Engineer: Which surface of the target does the binder cover?

Analyst: A patch of helices and neighbouring loops, where aromatic and aliphatic side chains lie among polar groups. The target is an antitoxin Xre/MbcA/ParS-like toxin-binding domain-containing protein from Gammaproteobacteria. Every structure and binding effect here is computed, not measured.

Engineer: The target sequence is: MRPDFLNVVTLGKLNTHSNPMAEIAAAQIGITTAGLRAFSTLMHWEMGVIAKALGTTERTLLRNKEKPLNKQISENALEVARLSSFGAAYFGDIDNWNTWLDTPNVQFDNQPPRSMMNSIRGRELIRRVINGLQYGFTA

The starting design, a 64-residue minibinder, is: QETPADYYDEALMALLESKMEALEAQGLGEDGDDPEYQSLATQYRFALMLLRRRRRERRAAAQQ

Backbone model:
Amino acid sequence: MRPDFLNVVTLGKLNTHSNPMAEIAAAQIGITTAGLRAFSTLMHWEMGVIAKALGTTERTLLRNKEKPLNKQISENALEVARLSSFGAAYFGDIDNWNTWLDTPNVQFDNQPPRSMMNSIRGRELIRRVINGLQYGFTA
Amino acid sequence: QETPADYYDEALMALLESKMEALEAQGLGEDGDDPEYQSLATQYRFALMLLRRRRRERRAAAQQ
């Protein structure tokens, strides 16, 4: 069974079968801190780790707990959740996904792949490496 | 039949093996607690896991 972290981070509003217009609308309305916390708890990520992945700070996430997160943070959260659904499926479970994310990797210039999650191009690189479409560095 | 992914997987595995062999020549093998060796061994395990998964999926698709 493939994990559906879009469903978790949106507290049931989206899933892997949702159309792109629903996803765009969810980002415009905004992801909640409660949805982020549910996702980070499931992933075993501390809030500081999720904040870094979203390109923001833990203070920013906690300060706005009564209101939806802004559009940019919400879009990043949806993309990180989608990437994590992909990664957990390919590595077999969440623990393997986390271990791979945190292991320095020659294909990521000897940095942990997690450090690349806060950018569009970094998330693209993660997908390409997992699919076997990225040529690595020489020794 | 070989794919671009197979080529990349083989090159990555060879590179990781070469790095691990260099450390083993210095006495820093699996029985030790060298963080660099352990990181390379972990990378090798995941590279192999991805290679086997991609090959299994291709074989299943070819039989349908």

What is the net effect of F46N/M49W/R54T, in the binder's second helix?

Analyst: The starting design has no reliable placement on the target, so the old residues have no assignable contacts. A net loss in binding is predicted. The mutant is also unplaced, leaving the cause unclear, and the starting design stays.

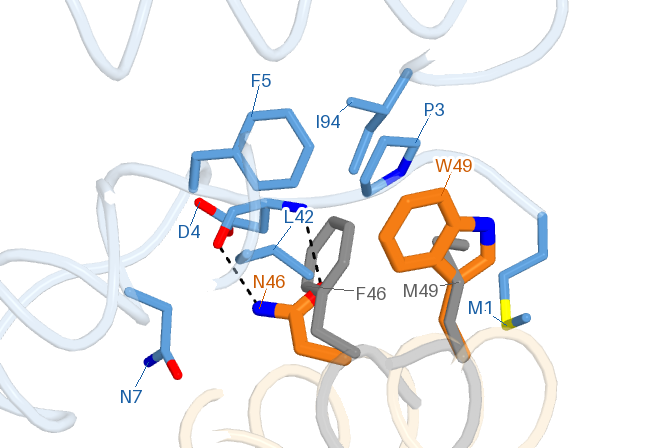
F46N and M49W near target M1, F5, L42 and I94, with the old binder laid onto the new pose, old side chains gray, new ones orange and target residues blue. The close-ups each come from a single predicted structure, whose polar contacts are dashed; a bond that most other predictions lack is treated as absent in the text.

Engineer: Is the L50F mutant, also in helix 2, predicted to be the better binder?

Analyst: The leucine's partners are likewise unknown, and no, binding is predicted to be comparable. The larger, aromatic side chain does not settle where the binder sits, and it is not kept.

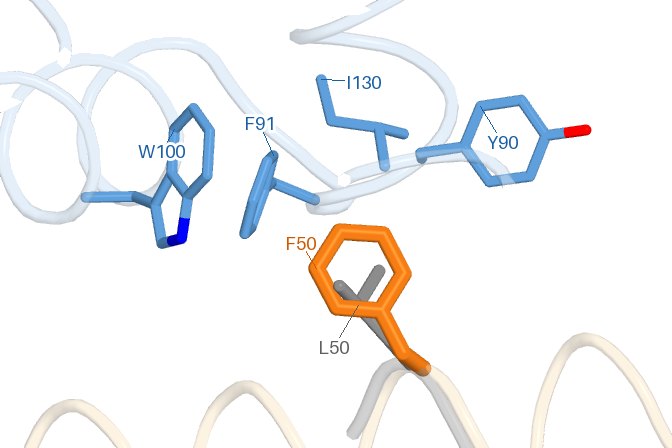
L50F beside target Y90, F91, W100 and I130.

Engineer: Is weaker binding predicted for S39T/Q43R/L50K, along the same helix?

Analyst: None of the old residues has a dependable contact. Yes, weaker binding is predicted. The mutant adds positive charge and removes a hydrophobic side chain, but with its position uncertain, no single mutation can be blamed.

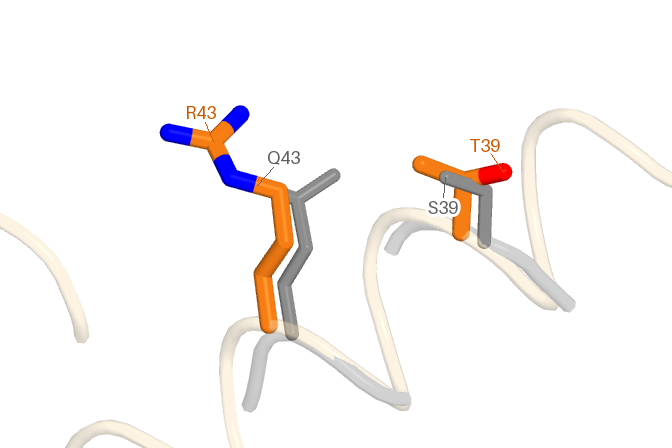
Q43R and S39T, with the old binder laid onto the new pose and no target residue close enough to draw.

Engineer: Does E17R, in helix 1, strengthen the binder's predicted hold?

Analyst: E17 has no identifiable partner. Yes, predicted binding strengthens, and this becomes the best design so far. The binder now takes a defined position, yet R17 makes no lasting contact with the target. The charge reversal may act indirectly, but contacts don't explain the gain.

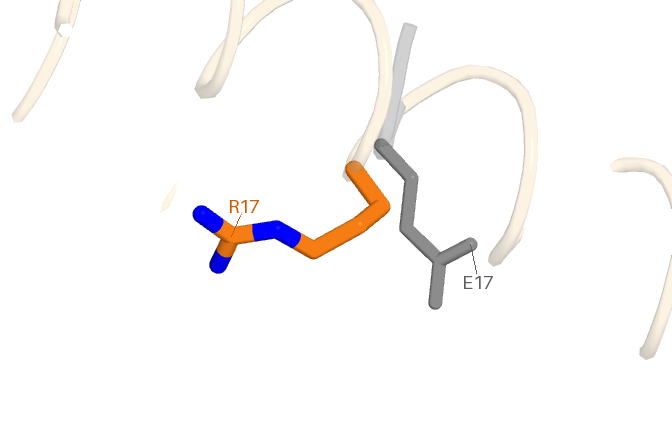
E17R, with no target residue close enough to draw.

Engineer: With E17R carried forward, what is the net effect of L50F?

Analyst: L50 rests against target Y90, F91 and I130. No net effect is predicted. Phenylalanine keeps F91 and I130 but loses Y90, apparently trading one adequate hydrophobic fit for another. Leucine stays.

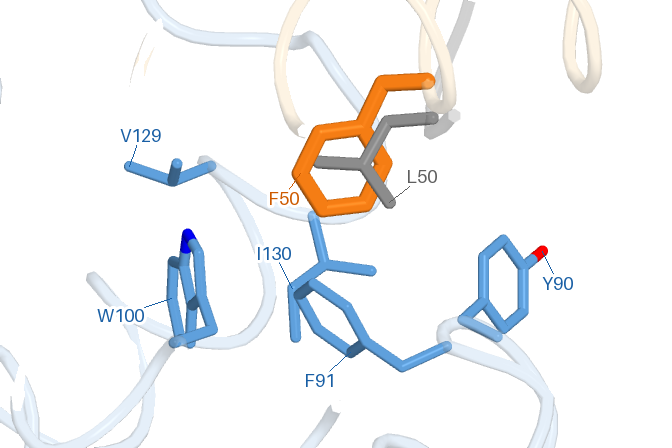
L50F among target Y90, F91, W100, V129 and I130.

Engineer: Is L12F/Q43M/E57Q predicted to bind better?

Analyst: In helix 1, L12 touches target Q107. In helix 2, Q43 hydrogen-bonds to the backbone of target P104 and V106 and lies against N105, while E57 contacts and hydrogen-bonds to target Y90. No, it is predicted to be far worse, and the binder loses its defined position. Methionine cannot make glutamine's bonds to the loop, a plausible cause, though the other mutations may contribute.

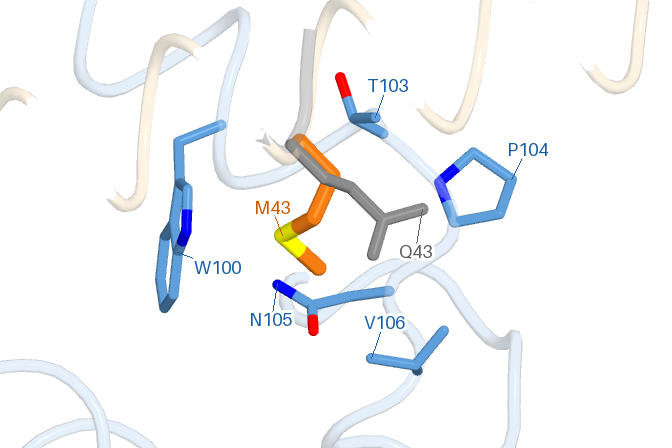
Q43M near target T103, P104, N105 and V106, with the mutant laid onto the earlier design's pose.

Engineer: Would L50R be expected to bind less well than the best design so far?

Analyst: This replaces the leucine touching target Y90, F91 and I130. Yes, much weaker binding is expected, and no dependable placement remains. That hydrophobic patch probably cannot repay the cost of stripping water from a charged group.

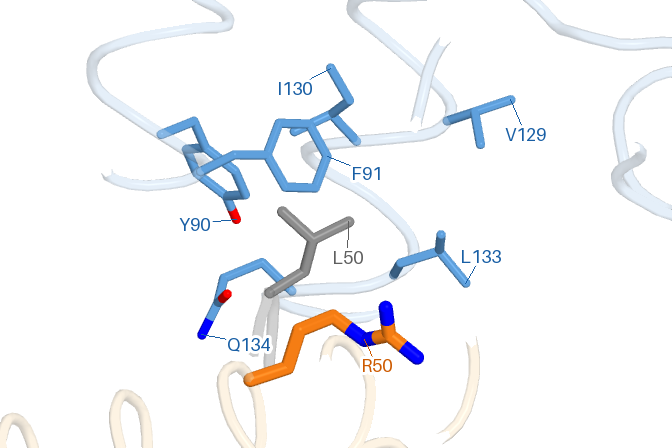
L50R with target Y90, F91, I130, L133 and Q134.

Engineer: Does R54G, in helix 2, tighten the modelled hold?

Analyst: R54 hydrogen-bonds to the backbone of target V129, I130 and N131, and leans on N131 and G132. No, modelled binding gets weaker, and the placement becomes uncertain. Glycine has no side chain to make those bonds and also tends to loosen helices, either of which could matter.

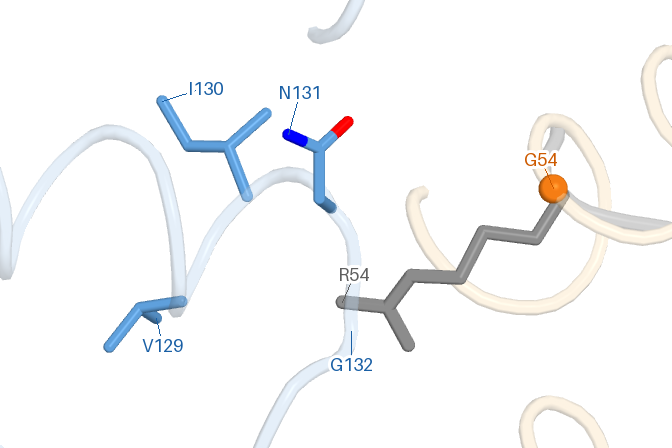
R54G beside target V129, I130, N131 and G132.

Engineer: What does E57D do to predicted binding overall?

Analyst: E57 lies against target Y90 and hydrogen-bonds to it. No net effect is predicted. The shorter aspartate only grazes Y90, which suggests that bond contributes little. Glutamate stays.

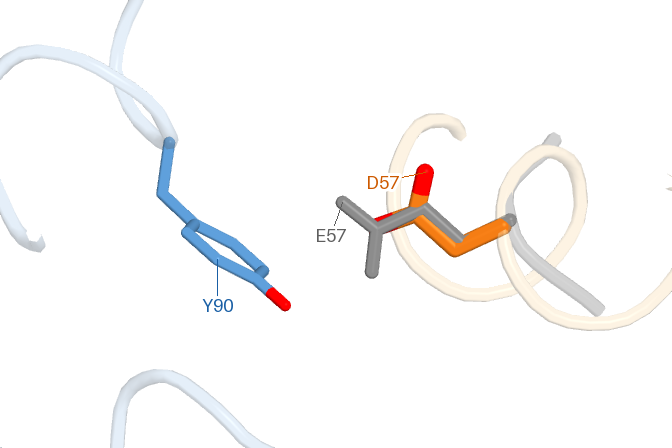
E57D beside target Y90.

Engineer: Is Y8Q, in helix 1, predicted to make a better binder?

Analyst: Y8 sits against target Y135. No, it is predicted to be comparable, so tyrosine stays. Glutamine still reaches Y135, which may be enough in this arrangement. Elsewhere, binder R53 comes near the like charge of target R2.

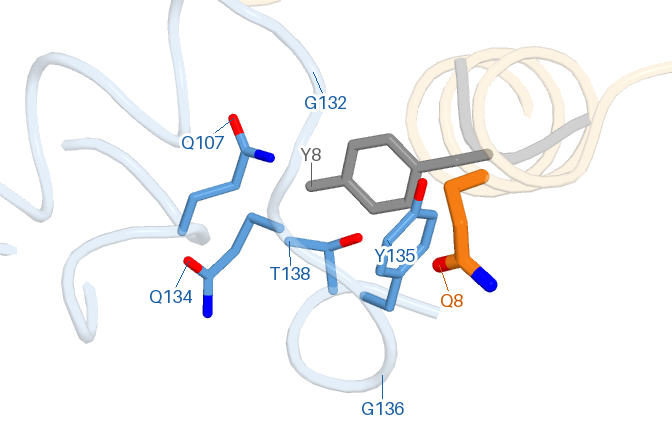
Y8Q with target Q107, G132, Y135 and T138.

Engineer: Would L16V, further along that helix, be expected to bind less well?

Analyst: L16 meets V106 in the target's loop. Yes, weaker binding is predicted, and the binder is no longer reliably placed. Valine is shorter and less suited to helices, so it may fail to maintain that hydrophobic contact.

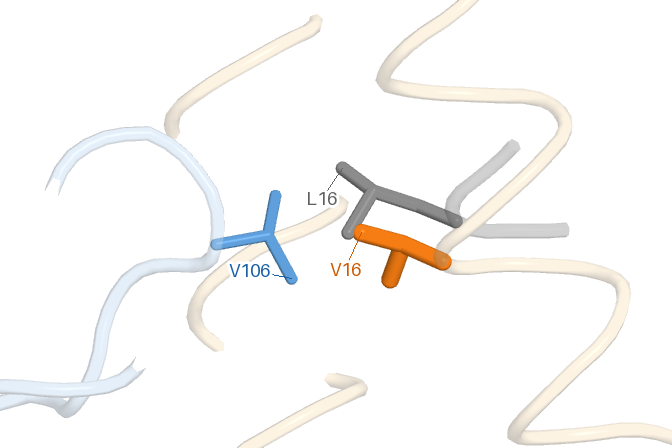
L16V beside target V106.

Engineer: Does S39A/L50F/A60E, all in helix 2, strengthen predicted binding?

Analyst: S39 hydrogen-bonds to the backbone of target P104, L50 touches target Y90, F91 and I130, and A60 has no consistent partner. Yes, predicted binding strengthens greatly, making this the best design so far.

The binder shifts on the target. A39 rests on target P104, F50 meets target Y90, F91, L133 and Q134, and E60 has no lasting contact. Binder A5 gains target Y135, binder Y8 gains target F137, and binder R54 trades a backbone bond at target I130 for one at L133. Binder L12 and R53 lose their packing against target Q107 and Y90, respectively. Since L50F alone changes little, the gain seems to need one or both companions, perhaps through the shift.

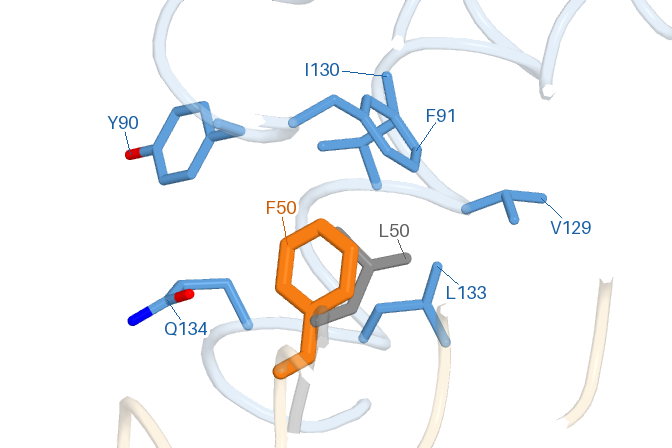
L50F among target Y90, F91, I130, L133 and Q134.

Engineer: Building on that design, what is the net effect of Y8D/T42R/F50R?

Analyst: Y8 now hydrogen-bonds to target Q107 and touches G132 and F137. T42, in helix 2, meets target T103, and F50 covers target Y90, F91, L133 and Q134. A large net loss is predicted, with no trustworthy placement. Each mutation puts charge at an uncharged contact. The result echoes L50R, though position 50 is not isolated here.

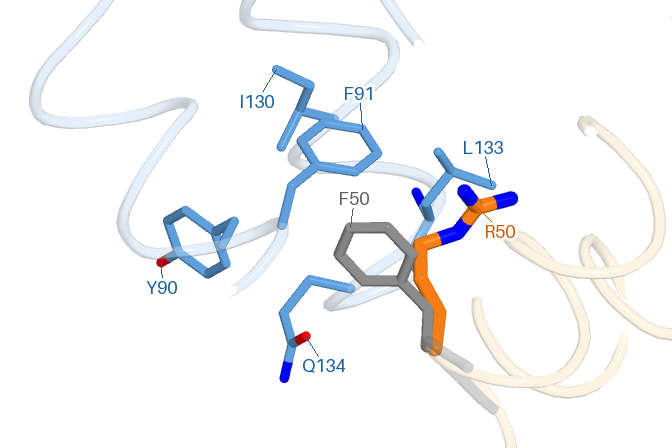
F50R near target Y90, F91, L133 and Q134, with the mutant laid onto the earlier design's pose.

Engineer: Is Y8V/F46I/M49Q predicted to be the better binder?

Analyst: Y8 has those same partners. In helix 2, F46 nestles against target F91, N96, T99 and W100, and M49 also touches target F91. No, it is predicted to be far worse, and the defined position disappears. Losing two rings and making position 49 polar probably removes too much hydrophobic surface, but their shares cannot be separated.

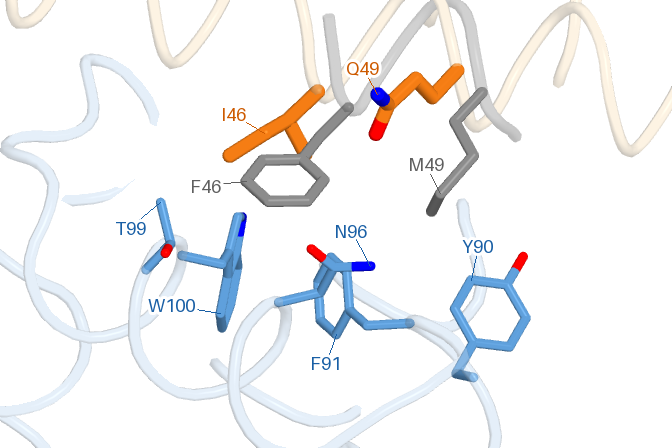
F46I and M49Q with target Y90, F91, N96, T99 and W100.

Engineer: Would A5S/Q43L/F50M be expected to bind less well?

Analyst: A5, in helix 1, touches target Y135, Q43 bonds to the backbone of target P104 and V106, and F50 spans target Y90, F91, L133 and Q134. Yes, much weaker binding is expected.

S5 only brushes target G132 and L133, L43 touches target T103 and N105 without the hydrogen bonds, and M50 keeps just target Y90 and F91. Binder R53 gains a backbone bond to target A89 and packing against Y90, but binder L16 loses target V106 and binder R54 loses a backbone bond to target Q134. The missing loop bonds are a likely contributor, though again not isolated.

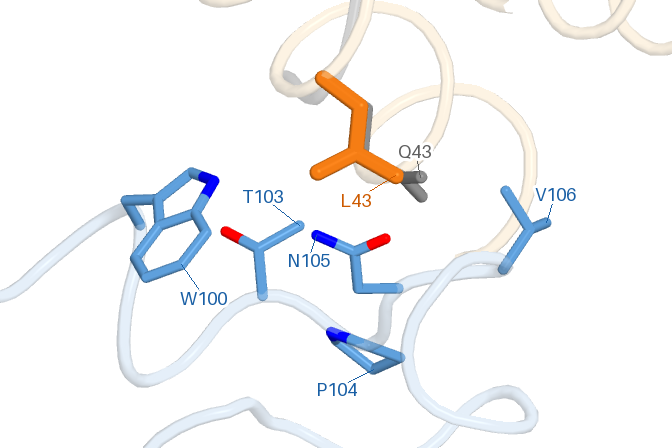
Q43L beside target W100, T103, P104, N105 and V106.

Engineer: Does F50I alone improve the computed grip?

Analyst: The ring lies across target Y90, F91, L133 and Q134. No, predicted binding gets weaker. Isoleucine keeps all but Q134, while binder A5 loses target Y135 and binder R53 settles against target Y90. In this arrangement, a broad ring seems to fill the site better than a smaller, branched side chain.

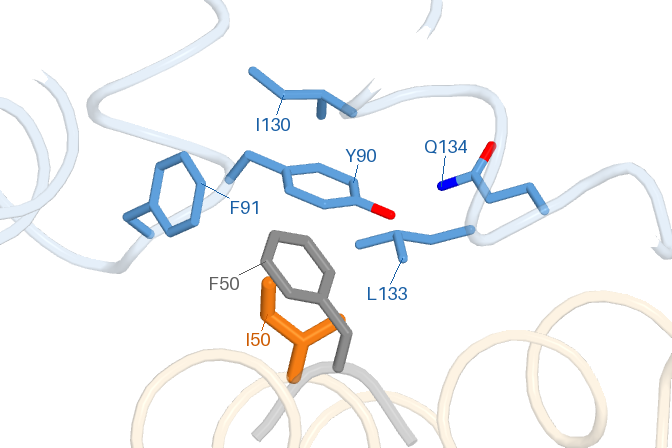
F50I among target Y90, F91, I130, L133 and Q134.

Engineer: What is the net effect of R53L, in helix 2?

Analyst: R53 hydrogen-bonds to target Q134 and to the backbone of target Y90. A large net loss is predicted. Leucine makes neither bond and hardly reaches Y90, so arginine's length and hydrogen-bond donors appear important for bridging those residues.

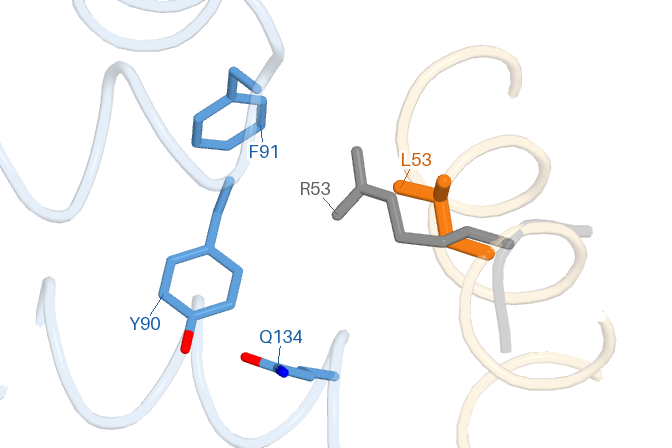
R53L beside target Y90, F91 and Q134.

Engineer: Is D9S, in helix 1, predicted to bind better?

Analyst: D9 only skims target G132 and L133. Yes, it is predicted to be better, and it becomes the best design so far. Serine itself just brushes L133, but neighbouring binder Y8 gains contact with target L133 and G136. Removing a charge beside a nonpolar surface may let that ring settle closer.

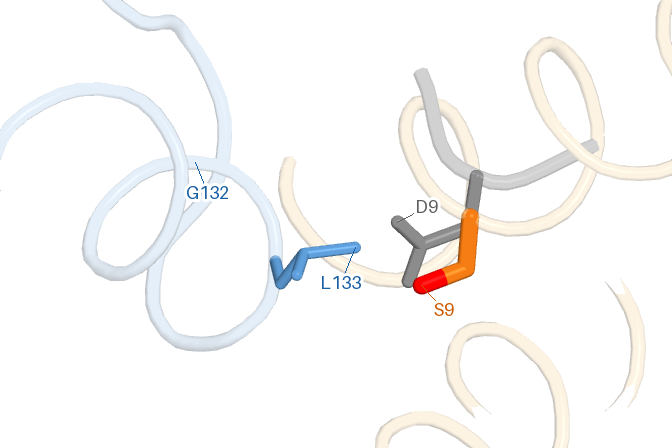
D9S beside target G132 and L133.

Engineer: Is weaker binding predicted on adding K19L, in the same helix?

Analyst: K19 lies against target V106. No, comparable binding is expected. Leucine makes only glancing contact with V106, suggesting that neither lysine's charge nor its close packing matters much here. Lysine stays.

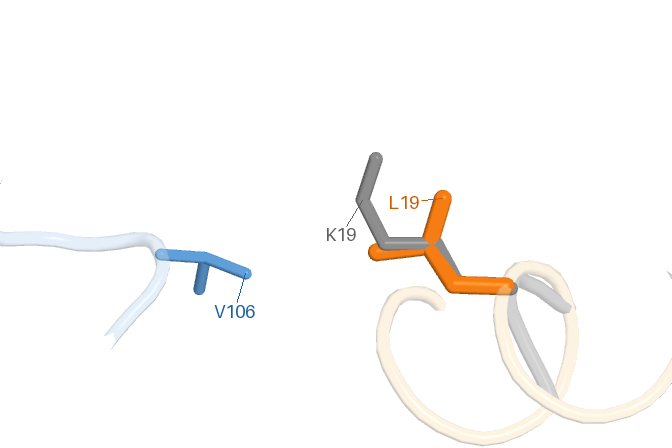
K19L beside target V106.

Engineer: Which design is best overall?

Analyst: The one carrying D9S/E17R/S39A/L50F/A60E. It is predicted to bind far better than the starting design, and its interface is modelled with confidence.

Its sequence is: QETPADYYSEALMALLRSKMEALEAQGLGEDGDDPEYQALATQYRFALMFLRRRRRERREAAQQ

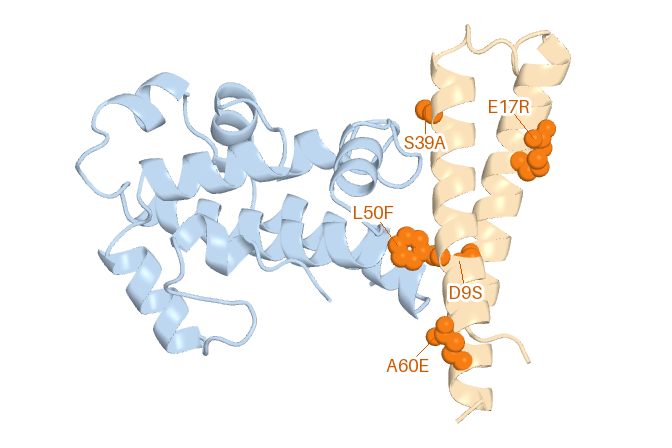
The whole final complex, with the target pale blue, the binder pale orange and side chains that differ from the start as orange spheres.

Engineer: So what does this target want from a binder?

Analyst: The predictions favor a hydrophobic centre bordered by hydrogen bonds to the target's backbone. Binder F46, M49 and F50 cover the patch around target Y90, F91, W100 and L133. In the final arrangement, position 50 prefers phenylalanine to isoleucine, and every mutant with positive charge there fares worse.

Around that centre, they favor long hydrogen-bond donors: binder R53 for target Y90 and Q134, binder R54 for target L133, and binder Q43 for target P104 and V106. On helix 1, they favor leucine at 16 against target V106, and serine over aspartate at 9, next to the tyrosine at 8 that reaches target Q107, G132, L133, G136 and T138. The case for binder Y8, Q43, F46 and M49 rests on contacts and combined mutations, so it is less certain.

The predictions also favor keeping binder R17, despite its lack of a steady contact, and keeping A39, F50 and E60 together. They argue against charging the hydrophobic centre, shrinking its aromatic side chains, or replacing the donors at 43, 53 and 54 with residues that cannot make their bonds.